# Design review: a nanobody against the RelE toxin

The binder covered a patch where a strand near the target's N-terminus runs beside neighboring helices, a surface that mixes leucines and aromatic rings with lysines and small polar groups. The target was the toxin of the bacterial RelE-RelB toxin-antitoxin system from the Qin prophage.

Target sequence: MTYKLSFHPKALEEWNNLDNRIKKRFKKKLAERLDNPHVPKSKLHGDLSHCYKIKLLKDGYRLVYQVNENSVTVMVVAVGQRDKSKAYEAAIKRLK

The starting design was a 112-residue nanobody (VHH): EVQLVESGGGLVQAGGSLRLSCVASGISDNYFTLAWYRQPPGNERDWVATILADGTYYADSVKGRFTVSRDNAKNTLYLQMNSLEPEDTATYYCWDHWSEIWGQGTLVTVSS

Computed backbone of the complex, before any changes:
Amino acid sequence: MTYKLSFHPKALEEWNNLDNRIKKRFKKKLAERLDNPHVPKSKLHGDLSHCYKIKLLKDGYRLVYQVNENSVTVMVVAVGQRDKSKAYEAAIKRLK
Amino acid sequence: EVQLVESGGGLVQAGGSLRLSCVASGISDNYFTLAWYRQPPGNERDWVATILADGTYYADSVKGRFTVSRDNAKNTLYLQMNSLEPEDTATYYCWDHWSEIWGQGTLVTVSS
Repeated sequence: MTYKLSFHPKALEEWNNLDNRIKKRFKKKLAERLDNPHVPKSKLHGDLSHCYKIKLLKDGYRLVYQVNENSVTVMVVAVGQRDKSKAYEAAIKRLK
Repeated sequence: EVQLVESGGGLVQAGGSLRLSCVASGISDNYFTLAWYRQPPGNERDWVATILADGTYYADSVKGRFTVSRDNAKNTLYLQMNSLEPEDTATYYCWDHWSEIWGQGTLVTVSS
């Protein structure tokens, strides 16, 4: 089963500002997650239940996506550079 | 392999309406991230409207007058433009955020 890809509007702004090299790496990982979005080691908790993370460790980038089983959708909620929890805080705010 | 073809442009009087179409090929239903942009003569391309899984989004200048919609069976994005003004004159482009492909554009001219 392959999930549909969507973006929160603010995450789409962040996506569009990414370097093409970083987009290419995220595109590959997102394509894999659309086939199997429930990755236990990447699962987030608390206010970000139903969300998962993708990290590009060497580049210092993070992406948060939400899985909606009713719509069979993976929605990118935040993406950005930084090793702090800014992407998680942004995702929490956008999902309220 | 992604191709976007816009149509429906033309000459219309102020206050009139037009419906633009963007037919997409080579895009799977799972990666539908299309948007409308426009380029007024002698100016840069400006964002107009986007349809996402959670809703539709519009530039302030067109909000309430333009409606973006999608026909999944035809892989087609629409832009219904009502209450057109001369400043809406532009070449309208379809853009796919995922593949980063532009269409060729369709010219809309709004006469006073």

Residues are numbered sequentially along each chain, not by an antibody scheme. All structures were computed, and every verdict on binding was a prediction from a modeled interface, not a measurement.

At the start, the binder's CDR1 lay along the target strand around L5, CDR2 met target S6, P9 and L12, and CDR3 reached the helical residues from L12 to L30. Each design was built on the current lead, meaning the best design up to that point.

## 1. D29P/H97N

In CDR1, D29 only grazed target K4, while H97 in CDR3 rested on target L12 and hydrogen-bonded to N16. Set against the starting design, the D29P/H97N variant was indistinguishable in predicted binding, and it was not kept.

P29 made no steady contact, and N97 held the bond to target N16 but left L12. Binder T33 also lost target F7, and binder W98 lost target W15. An amide apparently served about as well as histidine for the hydrogen bond.

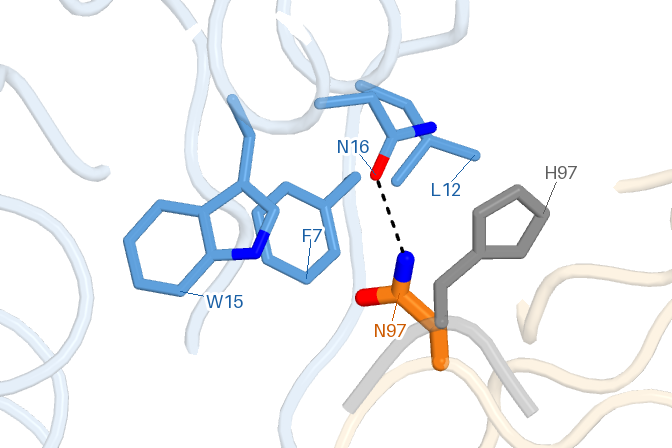
H97N beside target F7, L12, W15 and N16, with the old side chain in gray, the new one in orange and target residues in blue. These views use one predicted model apiece and draw its polar contacts as dashes; the text goes by what most predictions agree on, which may be fewer bonds.

## 2. D54T/W98Q

D54 in CDR2 brushed target S6, F7 and P9. W98 in CDR3 lay against target L5, W15, K27 and L30, with a backbone hydrogen bond to K27. Edited by D54T/W98Q, the binder was predicted to bind far less strongly, and the lead stood.

No reliable pose emerged. Replacing a broad indole with a polar amide in a largely nonpolar site was the likelier cause, although neither substitution was tested alone.

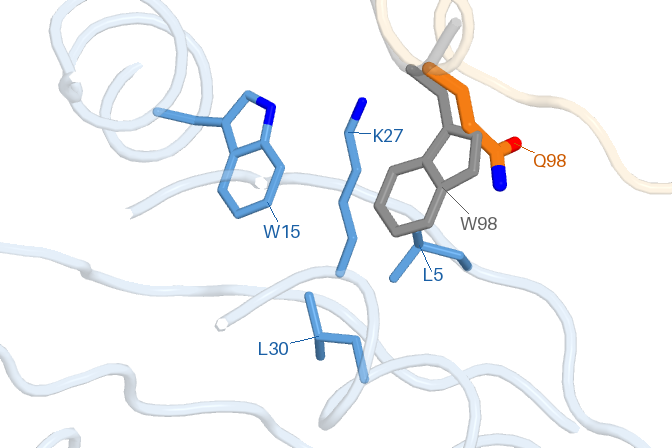
W98Q laid onto the earlier design's pose, among target L5, W15, K27 and L30.

## 3. Y31D/A53Y

Y31 in CDR1 packed against target L5 and L34, and A53 in CDR2 made a backbone hydrogen bond to target S6. Compared with the current lead, Y31D/A53Y came out far worse in the prediction and was dropped.

The variant could not be placed with confidence. Aspartate may have been costly beside leucines, tyrosine may have crowded the target strand, or both may have contributed.

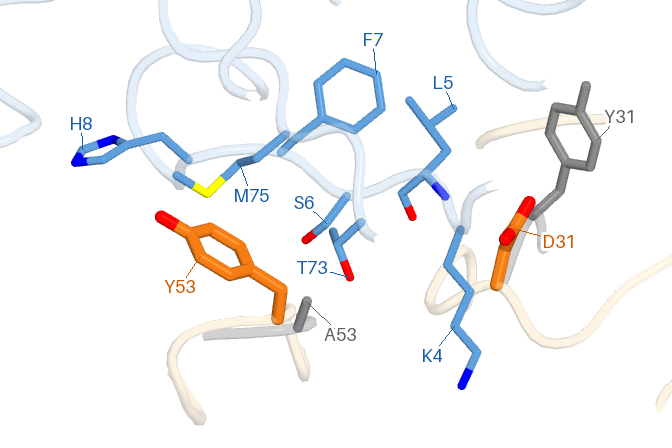
A53Y and Y31D laid onto the earlier design's pose, near target K4 through H8, T73 and M75.

## 4. Y31L/L52Y

This design altered Y31, the partner of target L5 and L34, along with CDR2 residue L52, which sat on target P9 and L12. The predicted effect of Y31L/L52Y on binding was strongly unfavorable, so neither substitution was retained.

Without a dependable pose, the cause stayed uncertain. Leucine kept position 31 nonpolar but may have lacked the ring's reach, while tyrosine may have been too bulky at 52.

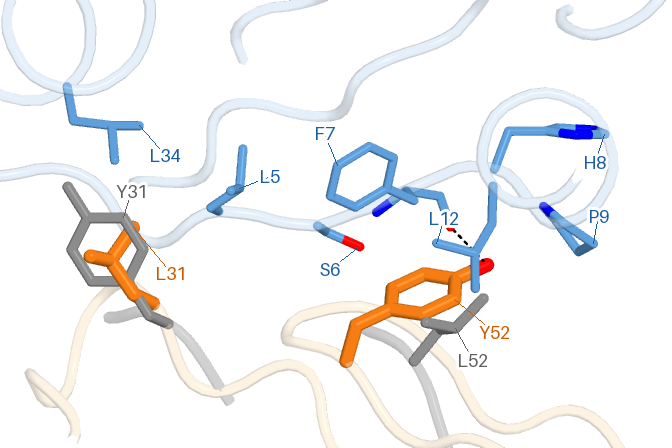
L52Y and Y31L with target L5, F7, P9, L12 and L34.

## 5. H97N

Here H97, which touched target L12 and hydrogen-bonded to N16, was replaced on its own. H97N left predicted affinity essentially unchanged, and the starting design remained the lead.

N97 only skimmed target F7, L12, W15 and N16, and binder T33 came away from target F7. The histidine's contacts therefore seemed to contribute little.

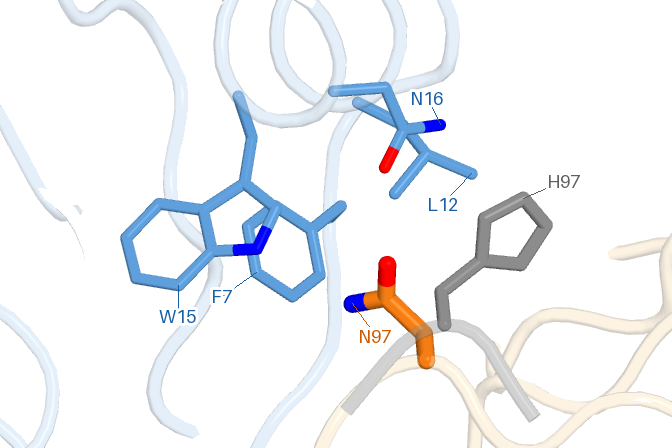
H97N with target F7, L12, W15 and N16.

## 6. L52K/Y57F

In CDR2, L52 covered target P9 and L12, and Y57 also leaned on P9. When L52K/Y57F was set against the current lead, its modeled binding was far inferior, and it was discarded.

No convincing pose was found. Phenylalanine removed only a hydroxyl, so a lysine charge on a nonpolar patch was the more plausible problem, though the pairing left this unproven.

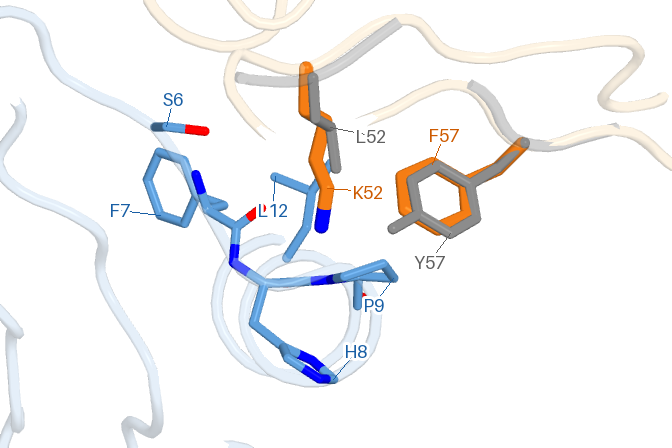
L52K and Y57F laid onto the earlier design's pose, beside target S6 through P9 and L12.

## 7. Y31R

The ring of Y31, lying on target L5 and L34, was exchanged for arginine. With Y31R alone, the binder was expected to bind far less strongly, and tyrosine stayed.

The complex had no trustworthy pose, but the loss could be traced to a single position. The target leucines probably needed a nonpolar face that a charged guanidinium could not supply.

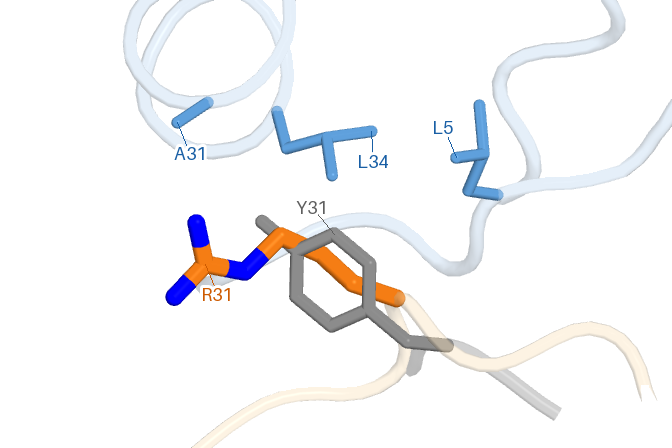
Y31R with target L5, A31 and L34.

## 8. N30K/H97N

N30 in CDR1 touched target T2 and K4 and formed a backbone-to-backbone hydrogen bond with L5, while H97 met target L12 and N16. Relative to the current lead, N30K/H97N was predicted to bind better, and it became the new lead.

K30 kept the backbone bond and packed on target T2 and L34. N97 bonded to target N16, while binder T33 and W98 lost target F7 and W15, respectively. Because H97N alone had been neutral, the gain probably came from lysine, whose long aliphatic stem could reach target L34.

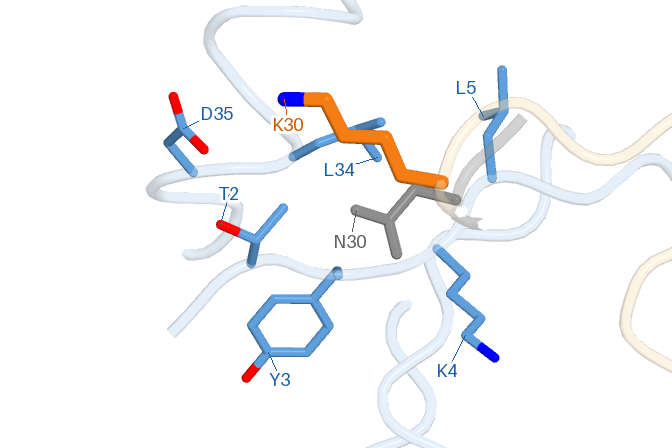
N30K with target T2 through L5, L34 and D35.

## 9. L52I/A53P

In the new lead, L52 rested on target F7, and A53 made only glancing contact with target L5 and S6. The computed effect of L52I/A53P on binding was highly unfavorable, and the pair was set aside.

I52 moved to target S6 and M75, and P53 met target T73. Binder F32 gained a backbone-to-backbone bond with target L5, and binder T33 packed on target F7 and bonded to its backbone. These added contacts did not explain the loss. A branched residue next to proline may have distorted CDR2.

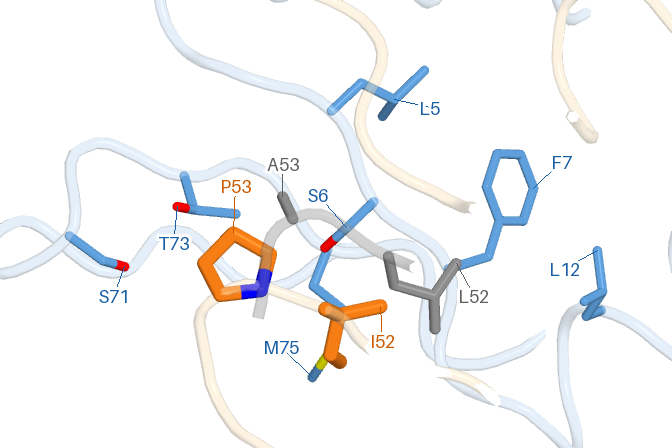
L52I and A53P with target L5, S6, F7, T73 and M75.

## 10. S28D/Y57L

S28 in CDR1 had no lasting contact with the target, and Y57 lay on target P9. S28D/Y57L raised predicted affinity, and both substitutions were carried forward.

D28 likewise made no steady contact, L57 still covered target P9, and binder D29 gained a salt bridge to target K4. Extra negative charge may have suited this lysine-rich surface, or leucine may have fitted the proline more neatly. The two effects were not separated.

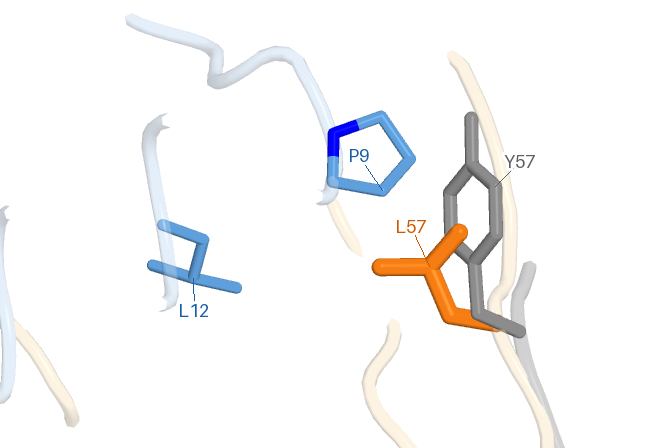
Y57L with target P9 and L12.

## 11. D54L

By this stage, D54 in CDR2 hydrogen-bonded to target S6. The predicted binding of the D54L variant could not be told apart from that of the current lead, so aspartate was retained.

L54 made a backbone hydrogen bond to target S6 and packed against S6 and T73. The new packing may have offset the loss of the carboxylate.

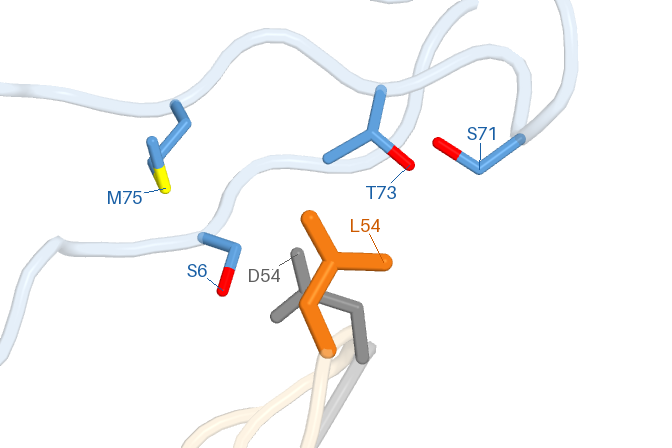
D54L with target S6, S71, T73 and M75.

## 12. F32P

F32 in CDR1 scarcely reached target L5. Edited by F32P, the binder was predicted to bind more strongly, and this design took over as the lead.

P32 only brushed target K4 and L5, and binder D29 traded its salt bridge with target K4 for a backbone hydrogen bond. Direct contacts did little to explain the gain. Proline may have held CDR1 in a shape suited to the target strand.

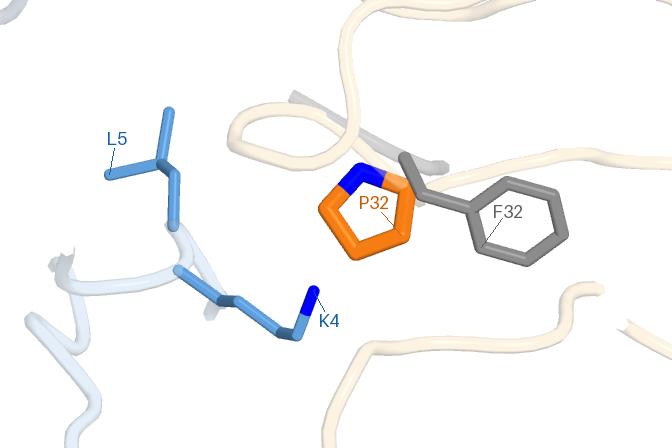
F32P with target K4 and L5.

## 13. N97V/W98M

N97 hydrogen-bonded to target N16, and W98 packed on target L5 and K27 with a backbone bond to K27. With the current lead as reference, N97V/W98M was computed to be far worse and was not adopted.

V97 touched target L12 in place of the N16 bond. M98 kept the backbone bond and met target L5, F7, W15 and K27. Binder Y31 and A53 gained contact with target K4, but binder D29 lost its bond there, and binder K30 lost target T2 and its pairing with L5. The CDR3 changes seemed to have unseated CDR1.

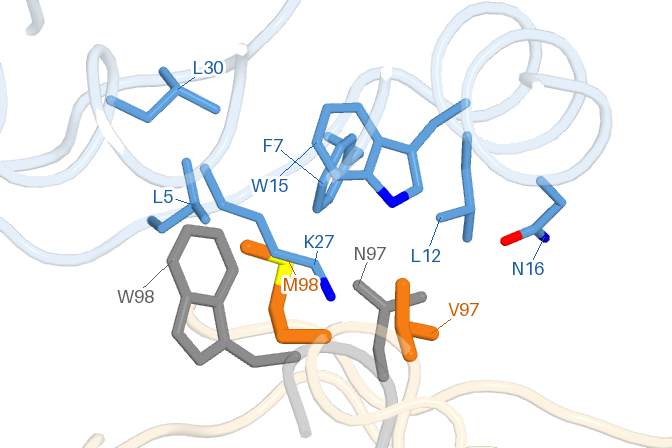
W98M and N97V with target L5, F7, L12, W15, N16 and K27.

## 14. L57P/N97R

L57 sat on target P9, and N97 was bonded to target N16. The modeled effect of L57P/N97R on binding was severely unfavorable, leaving the lead in place.

The pose was too uncertain to interpret. Proline could have disturbed the backbone at the end of CDR2, and arginine could have been too long or too positive for a site near target lysines.

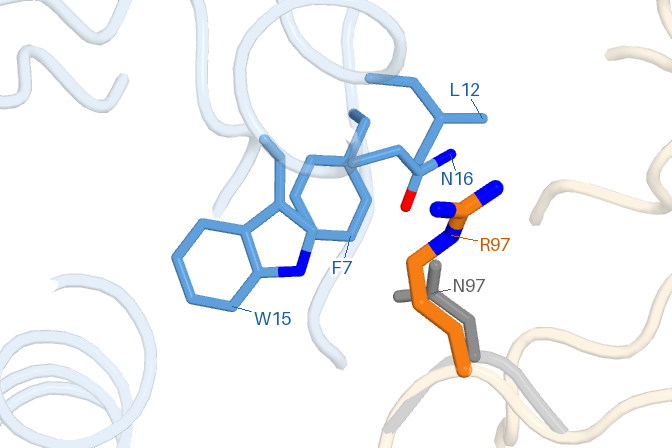
N97R laid onto the earlier design's pose, beside target F7, L12, W15 and N16.

## 15. L52Y/N97W

Aromatic rings replaced L52, which lay on target F7, and N97, the partner of target N16. L52Y/N97W sharply lowered predicted affinity and was not kept.

Y52 covered target F7 and L12, and binder T50 also reached L12. W97 packed on target L5, F7, W15 and K27, with a backbone bond to K27. Meanwhile, binder W98 lost target L5, and binder E100 lost its salt bridge to target K23. The new tryptophan may have competed with W98 for its site, though Y52 could also have contributed.

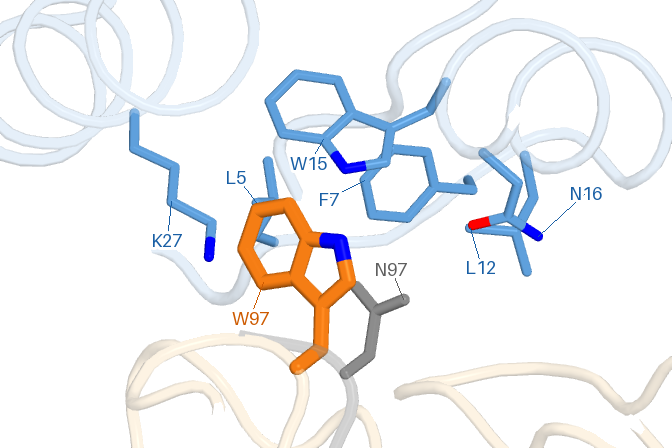
N97W with target L5, F7, L12, W15, N16 and K27.

## 16. K30D/Y31W

K30 touched target T2 and L34 and paired with the L5 backbone, while Y31 covered target L5 and L34. Set against the current lead, K30D/Y31W was far inferior in predicted binding, and the lead was unchanged.

D30 kept target T2 and the backbone bond and formed a salt bridge with target K4, but it left L34 and sat near the like charge of target D35. W31 also left L34, reaching target L5, F7, W15, K27 and L30. Charge repulsion, the uncovering of L34 and intrusion on the site of binder W98 were all plausible causes.

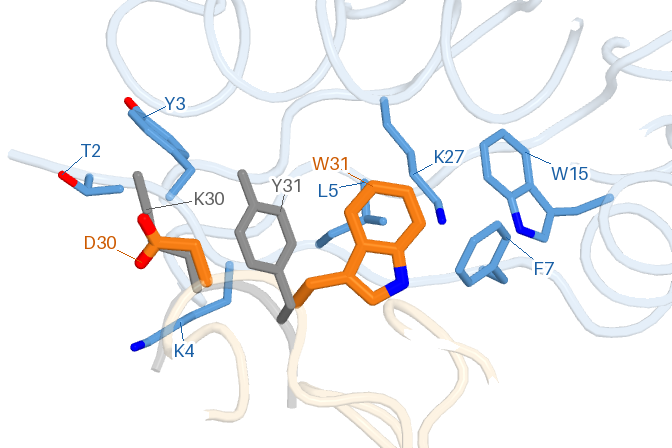
K30D and Y31W with target T2, K4, L5, F7, W15 and K27.

## The best design and what the predictions favored

The best design was design 12, which carried S28D/N30K/F32P/Y57L/H97N. It had a confidently modeled interface and was predicted to bind far better than the start.

Final sequence: EVQLVESGGGLVQAGGSLRLSCVASGIDDKYPTLAWYRQPPGNERDWVATILADGTLYADSVKGRFTVSRDNAKNTLYLQMNSLEPEDTATYYCWDNWSEIWGQGTLVTVSS

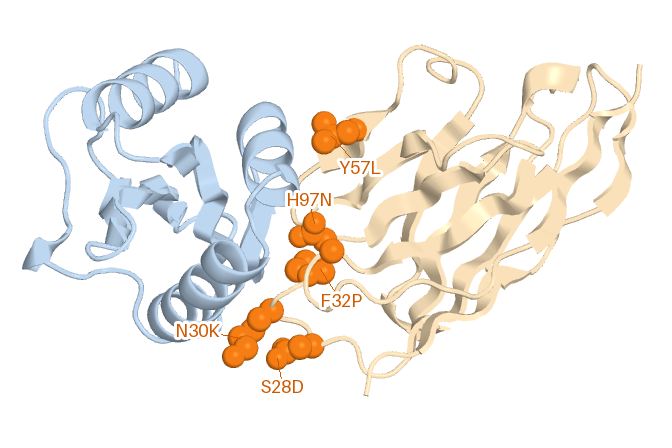
The whole final complex, with the target in pale blue, the binder in pale orange and the side chains that differ from the start as orange spheres.

In CDR1, the predictions favored backbone hydrogen bonds from binder D29 and K30 to target K4 and L5, with lysine at 30 and tyrosine at 31 covering target L34. Proline at 32 helped despite little contact. In CDR2, they favored leucines at 52 and 57 over target F7 and P9, although L57 was tested only together with D28. Position 54 accepted aspartate or leucine beside target S6.

In CDR3, they favored a modest polar residue at 97 facing target N16, and every lead kept W98 on target L5 and K27. Binder E100, never varied, ended in salt bridges with target K23 and K27.

The clearest thing to avoid was arginine at 31. Paired substitutions also argued, less directly, against aspartate at 30 or 31, charge or bulk at 52 and 97, proline at 53 or 57, and any of the tested replacements for Y31 or W98. Designs that gained new contacts while displacing these anchors were predicted to bind far worse.